The target was Blc, an outer membrane lipoprotein from Pseudomonadota. Its site combined short helical stretches rich in hydrophobic residues with neighboring loops and strands.

Target sequence: MTSPTPLRTSSTRLQGARSLVLSLGLAGALFVGTAQAQTAAPAPLATVPSVDLERYMGRWYEIARFPNRFQKDCSGPATADYLLQPGGRVQVTNRCPQADGKTDEAIGEARRVGEAGSPRLEVRFAPAWLSWLPMVWGNYWVIDLDPAYTLAVVSEPKREFLWVLARQPQVDAATWEALMARLRAQGFDLARLKPAGPTPGAPARP

The starting design was a 67-residue minibinder: MPKVPKELLDFLKKADKYFDENGELLGDVEEEVEEIIEEMEDFDDEDGLFEKIAAAIREMVKRIRNR

Folding the sequences together gives this model.
């Protein structure tokens, strides 16, 4: 026997069915007058459900990024090397070739935020004696990752930064185009995206 | 992925030699640390991050010496 839920019924005159139909035109006009509402912030950035950190370790090539003031001196494809440490911390080694032929290297630490398997990490490059300062930790959110752990996308809650990481310096065109479609669907402005080297997504050569 | 700009990291590397792994001062080096802090505060940055970190380091040194 069904228990009625009369108070949640839309049959109540919440909006008055008849008058609301006529008001749709007026509501539409009011909505036009509030066009600024369409500039509301995008939906919260989604991440992958989980990351197996052991599988995530090793070298990643940065094949594209949003330009940012922290990497202005990089003249070629950057790499990130991740090494799991005792206690679940991650040693991060970022390398970036420079125009003078030298390689800029930054060594930092990453830590998982939240429960085991969380796709959200934080990264610090400042000295360890400043690790108590929240402002020296940057968000590292894995927002796209293939099942074989060969292509990853990292960003942070504001979508101000984006890195496309791959196990090889290039990915094939179909893989690249599919990724671009997924990132566009997540609200990223891909006009900002800069390849780290020659044409990203070029087919792999036999 | 860096939260902290390279220029700021360069200042922090200069200061790093005056602290041990636990953040204690390696001797009577407050003047050396203050010189680096002042250089950080003079750096033109958009976010005020250099100034904020410099103030945090200055406060840290003060607390160490007041223990």
């Amino acid at each position: 026997m069904t228990s009625p839920t009369p108070l949640r019924t839309s049959s109540t005159r919440l909006q008055g069915a008849r008058s609301l139909v006529l008001s749709l035109g007026l509501a539409g006009a009011l909505f036009v007058g509030t066009a600024q509402a369409q500039t509301a912030a995008p939906a919260p950035l989604a991440t992958v459900p989980s990351v197996d950190l052991e599988r995530y370790m090793g070298r990643w090539y940065e094949i594209a990024r949003f330009p940012n003031r922290f990497q202005k001196d990089c003249s070629g494809p950057a790499t990130a090397d991740y090494l799991l440490q005792p206690g679940g911390r991650v040693q991060v080694t970022n390398r970036c070739p420079q125009a003078d032929g030298k390689t800029d290297e930054a060594i930092g630490e990453a830590r998982r935020v939240g429960e085991a398997g969380s796709p959200r990490l934080e990264v610090r490059f400042a000295p360890a004696w400043l690790s108590w300062l929240p402002m020296v930790w940057g968000n590292y959110w894995v927002i796209d990752l293939d099942p074989a752990y060969t292509l990853a996308v990292v960003s942070e809650p504001k979508r101000e930064f984006l890195w496309v990481l791959a196990r090889q310096p290039q990915v094939d065109a179909a893989t690249w185009e599919a990724l671009m479609a997924r990132l566009r669907a997540q609200g990223f402005d891909l006009a900002r995206l800069k390849p780290a080297g020659p044409t990203p997504g070029a087919p792999a050569r036999p | 992925m860096p939260k902290v700009p390279k220029e700021l990291l360069d200042f922090l590397k200069k200061a790093d030699k005056y602290f041990d792994e636990n953040g204690e001062l390696l001797g009577d080096v407050e003047e050396e640390v203050e010189e680096i802090i002042e250089e950080m505060e003079d750096f033109d940055d958009e976010d005020g991050l250099f100034e904020k970190i410099a103030a945090a380091i200055r406060e840290m040194v003060k607390r160490i010496r007041n223990r």

The binder's N-terminal loop lay against target Phe70, Phe125 and Trp163, while its first and third helices met the stretch from Ala126 to Met135. All structures and outcomes here were computed; none was measured in an experiment. Each step mutated the running best and was compared with it.

## Step 1: F19L

Binder Phe19, in the loop after the first helix, rested against target Trp129. With leucine there, the design was predicted to bind far more weakly, and the starting design stayed. The variant could not be placed on the target with confidence. Leucine is hydrophobic too, so the loss may have come from giving up a flat aromatic ring beside the tryptophan.

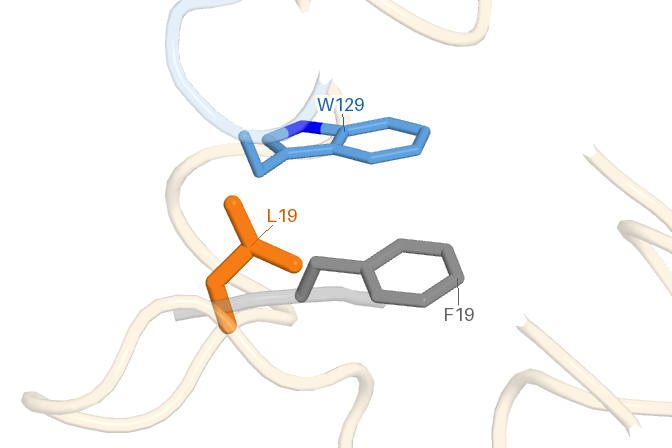
F19L laid onto the earlier pose beside target Trp129, with the old side chain gray, the new one orange and target residues blue. Here and below, any dashes link polar atoms that lie close in one sampled model; the description keeps to bonds found in a majority of the models.

## Step 2: K3P + K62E

Binder Lys3, in the N-terminal loop, touched target Val136, Trp137 and Gly138, while Lys62, in the third helix, had no lasting contact. Predicted affinity rose, and the pair became part of the running best. Pro3 lay against target Phe70, and Glu62 also stayed clear of the target. Proline may have stiffened the loop usefully, but neither mutation was tested alone.

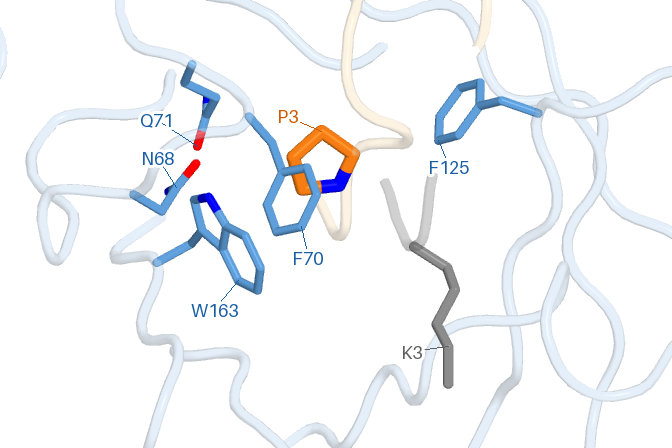
K3P near target Phe70, Gln71 and Phe125, with the old binder laid onto the new pose.

## Step 3: M60F

In the binder's third helix, Met60 lay against target Trp129 and Trp132. Predicted binding was reduced, so methionine stayed. Phe60 touched only Trp129, and the salt bridge from binder Asp47 to target Arg69 disappeared. A rigid ring may fit here less comfortably than a flexible chain.

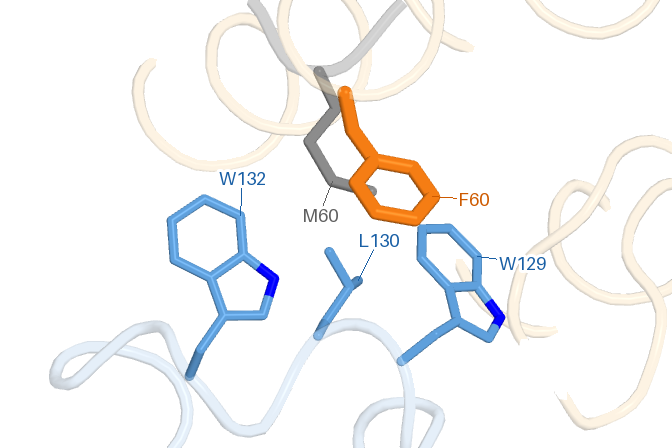
M60F with target Trp129, Leu130 and Trp132.

## Step 4: P3W

Binder Pro3 leaned on target Phe70. The tryptophan variant was predicted to bind more tightly and became the running best. Trp3 kept Phe70 and reached target Gln71, Asn94, Arg95, Cys96, Asp104 and Ala106, while binder Leu9 also met Ala106. An aromatic ring able to donate a hydrogen bond plausibly suited this partly polar surface better than proline.

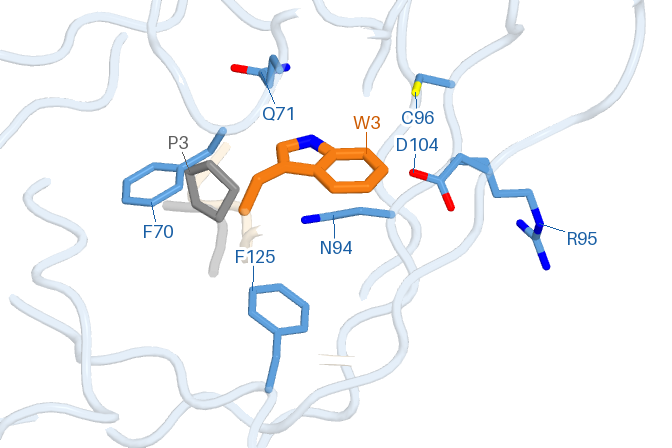
P3W among target Phe70, Gln71, Asn94, Arg95, Cys96 and Asp104.

## Step 5: E7L

Glu7, in the binder's first helix, sat near target Asp73, another negative charge. Predicted affinity fell with leucine, and the mutation was dropped. Leu7 found no stable partner on the target. Removing a possible repulsion had not helped, and the contacts did not explain why.

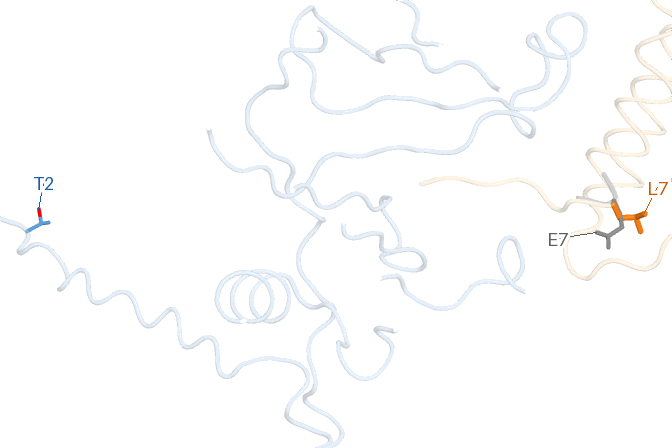
E7L with target Thr2.

## Step 6: L12Y

Further along that helix, binder Leu12 touched target Ala126, Pro127 and Leu130. The variant scored above the running best and replaced it. Tyr12 kept those partners and added target Phe125, and binder Met1 gained a backbone hydrogen bond to target Glu62. The longer, aromatic side chain probably covered this hydrophobic patch more fully.

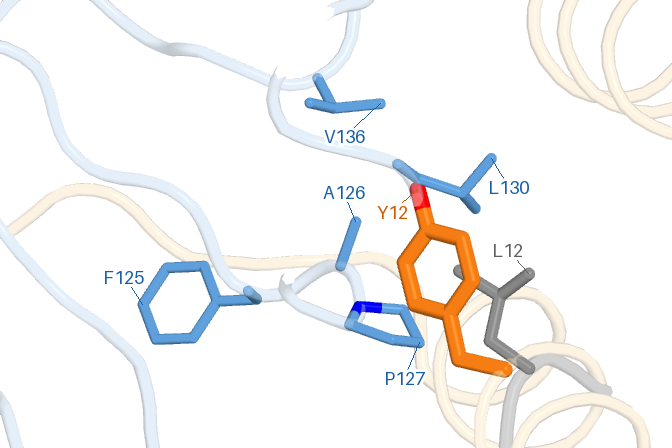
L12Y against target Phe125, Ala126, Pro127 and Leu130.

## Step 7: M60F

This mutation came up again, now alongside Trp3 and Tyr12, with binder Met60 still against target Trp129 and Trp132. The design was again predicted to bind worse, and Met60 remained. This time Phe60 touched both tryptophans, so lost contacts could not account for both results. Methionine's ability to bend around the rings was a likelier explanation.

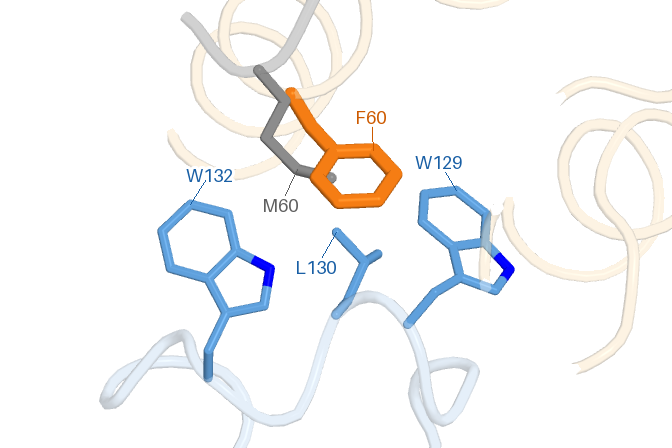
M60F on the updated binder, with target Trp129, Leu130 and Trp132.

## Step 8: I53M + A56M

In the binder's third helix, Ile53 touched target Val136 and Ala56 touched target Leu133. The double mutant scored below the running best and was set aside. Both methionines added contact with target Met135, but binder Leu49 lost that same partner, and binder Ile57 lost target Trp129. The longer chains may have crowded their neighbors, though neither could be blamed individually.

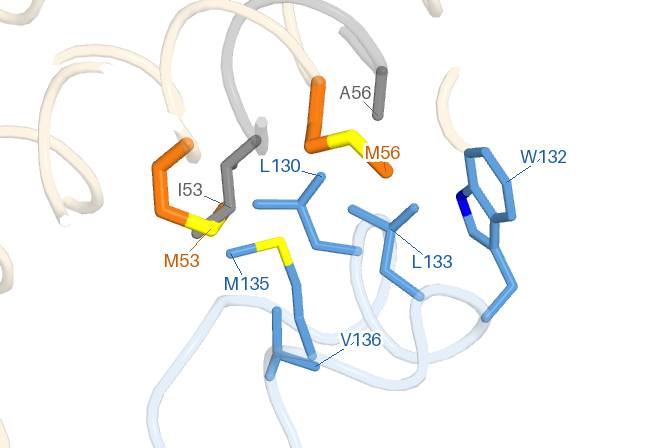
I53M + A56M near target Leu133, Met135 and Val136.

## Step 9: K52L

Binder Lys52, also in the third helix, only grazed target Met135. Predicted binding was essentially unchanged, and lysine was retained. Leu52 made equally slight contact, so the position probably lay too far out for a hydrophobic side chain to pay off.

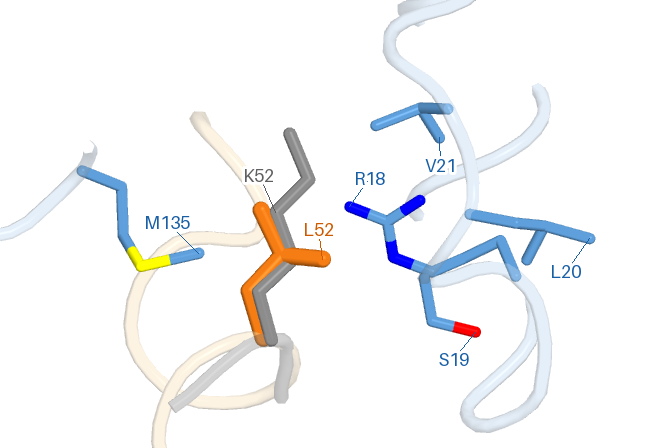
K52L with target Met135 and the stretch from Arg18 to Val21.

## Step 10: F19D

Binder Phe19 still rested on target Trp129. With aspartate, predicted affinity fell sharply, so phenylalanine stayed. Asp19 hydrogen-bonded to the backbone of target Ala128, and binder Ala15 and Leu25 made new contacts with Trp129. However, binder Asp16 lost its hydrogen bond to Trp129, and binder Tyr12 lost target Leu130. As with leucine, the likely cost was the missing aromatic ring.

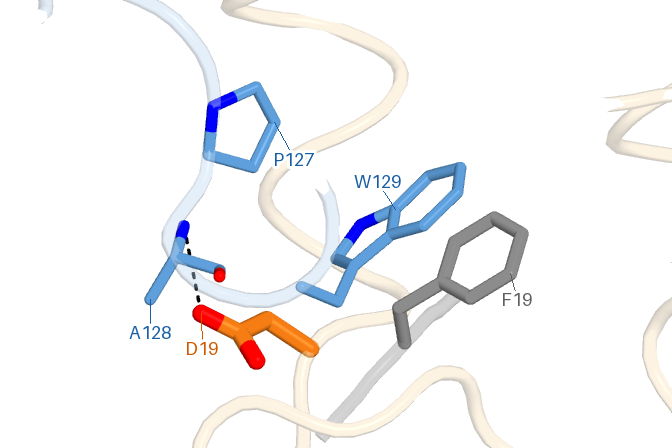
F19D near target Pro127, Ala128 and Trp129, with the old binder laid onto the new pose.

## Step 11: I53F

Binder Ile53 sat against target Val136. The phenylalanine variant was predicted to bind much worse and was not kept. Phe53 touched target Met135 as well as Val136, but binder Leu49 lost Met135 and binder Ile57 lost target Leu130. This echoed the double methionine variant, suggesting that extra reach at position 53 disturbed the helix's other contacts.

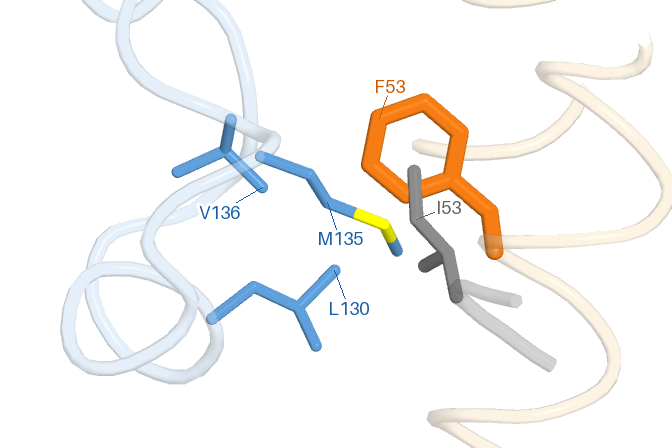
I53F with target Leu130, Met135 and Val136.

## Step 12: A15W + D47E

Ala15, in the binder's first helix, touched target Trp129, and Asp47, in a binder loop, formed a salt bridge with target Arg69. Together the mutations reduced predicted binding, and both were dropped. Each new residue kept its partner, but binder Asp16 lost its contact with target Pro127 and its hydrogen bond to Trp129. Bulky Trp15 may have displaced its neighbor, although Glu47 could also have contributed.

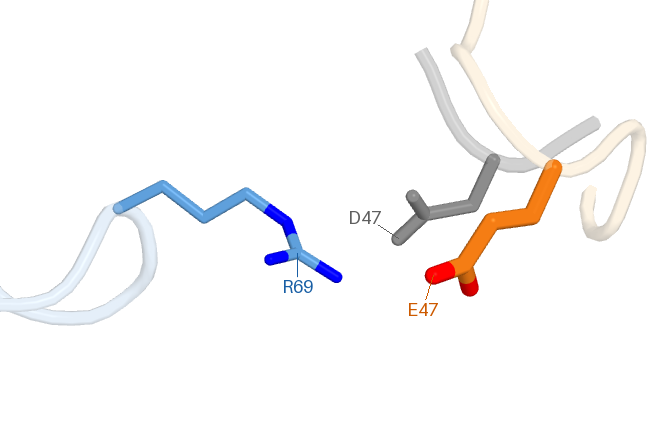
D47E with target Arg69.

## Step 13: W3H

Binder Trp3 spread across target Phe70, Gln71, Asn94, Arg95, Cys96 and Ala106. With histidine, predicted affinity hardly moved, and Trp3 stayed. His3 touched only Gln71. Tryptophan's wide footprint therefore seemed dispensable, and a smaller aromatic ring may have been enough, though the contacts left this unexplained.

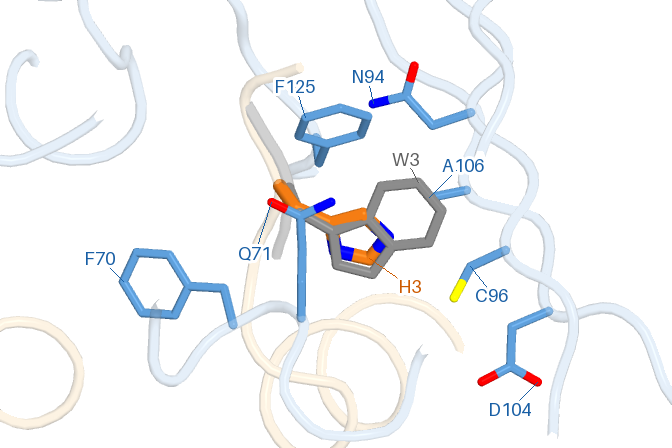
W3H near target Phe70, Gln71, Asn94, Cys96 and Ala106.

## Step 14: V4I + L9A

Val4, in the binder's N-terminal loop, touched target Phe125, and Leu9, in the first helix, touched target Ala106. The variant scored about level with the running best, which stood. Ile4 kept Phe125, Ala9 lost touch with the target, and binder Trp3 picked up target Cys74. Either Leu9 contributed little or the other changes offset its loss.

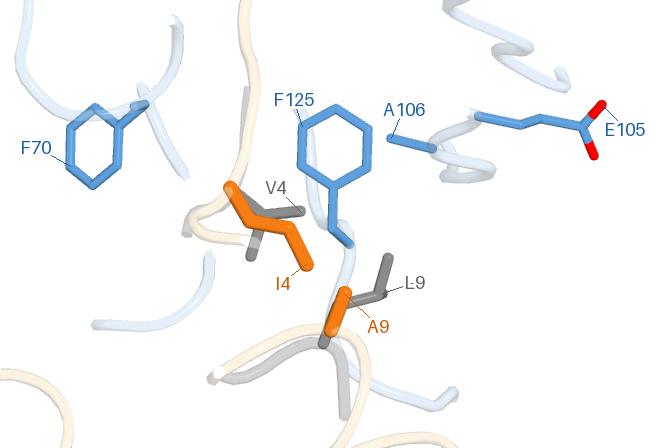
V4I + L9A with target Phe70, Ala106 and Phe125.

## Step 15: E21D

Glu21, in a binder loop, just brushed target Trp129. Shortening it left predicted binding about the same, and glutamate stayed. Asp21 was just as peripheral and carried the same charge, which probably explained the indifference.

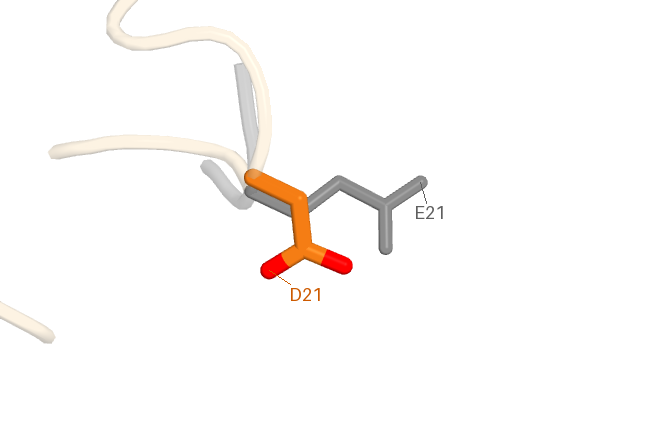
E21D, with no target residue close enough to be drawn.

## What the predictions favored

The overall best came from step 6 and carried K3W + L12Y + K62E relative to the start. It was predicted to bind far better than the starting design, with a confidently modelled interface.

Final sequence: MPWVPKELLDFYKKADKYFDENGELLGDVEEEVEEIIEEMEDFDDEDGLFEKIAAAIREMVERIRNR

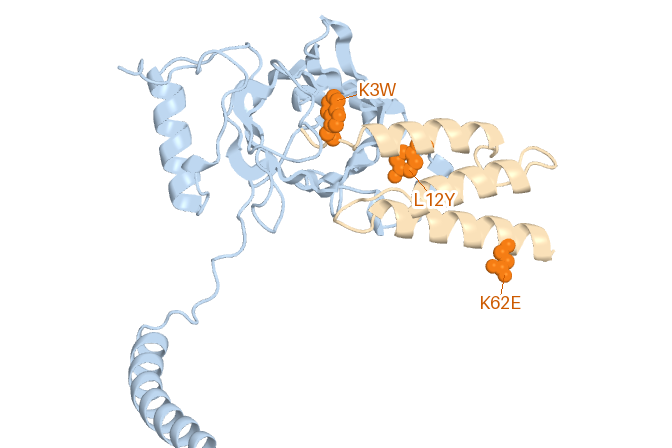
The final complex, with the target pale blue, the binder pale orange and the side chains that differ from the start as orange spheres.

The predictions favored a binder that surrounded target Trp129, using an aromatic Phe19, a flexible Met60, a hydrophobic Ile57 and a hydrogen bond from Asp16. Next to that cluster, they preferred tyrosine to leucine at binder position 12, against target Phe125 through Leu130. At binder position 3, they favored an aromatic ring near target Gln71, with histidine doing about as well as tryptophan. Salt bridges from binder Lys6 to target Asp104 and from binder Asp47 to target Arg69 persisted, though their worth was never isolated.

The predictions argued against leucine or aspartate at binder position 19, phenylalanine at 53 or 60, and leucine at 7. They also disfavored added bulk at 15 and 56, with less certainty because those mutations came in pairs. Changes at the peripheral positions 21 and 52 made little difference. Along the binder's third helix, they favored keeping compact Ile53 against target Val136, since larger side chains gained contacts while their neighbors lost them.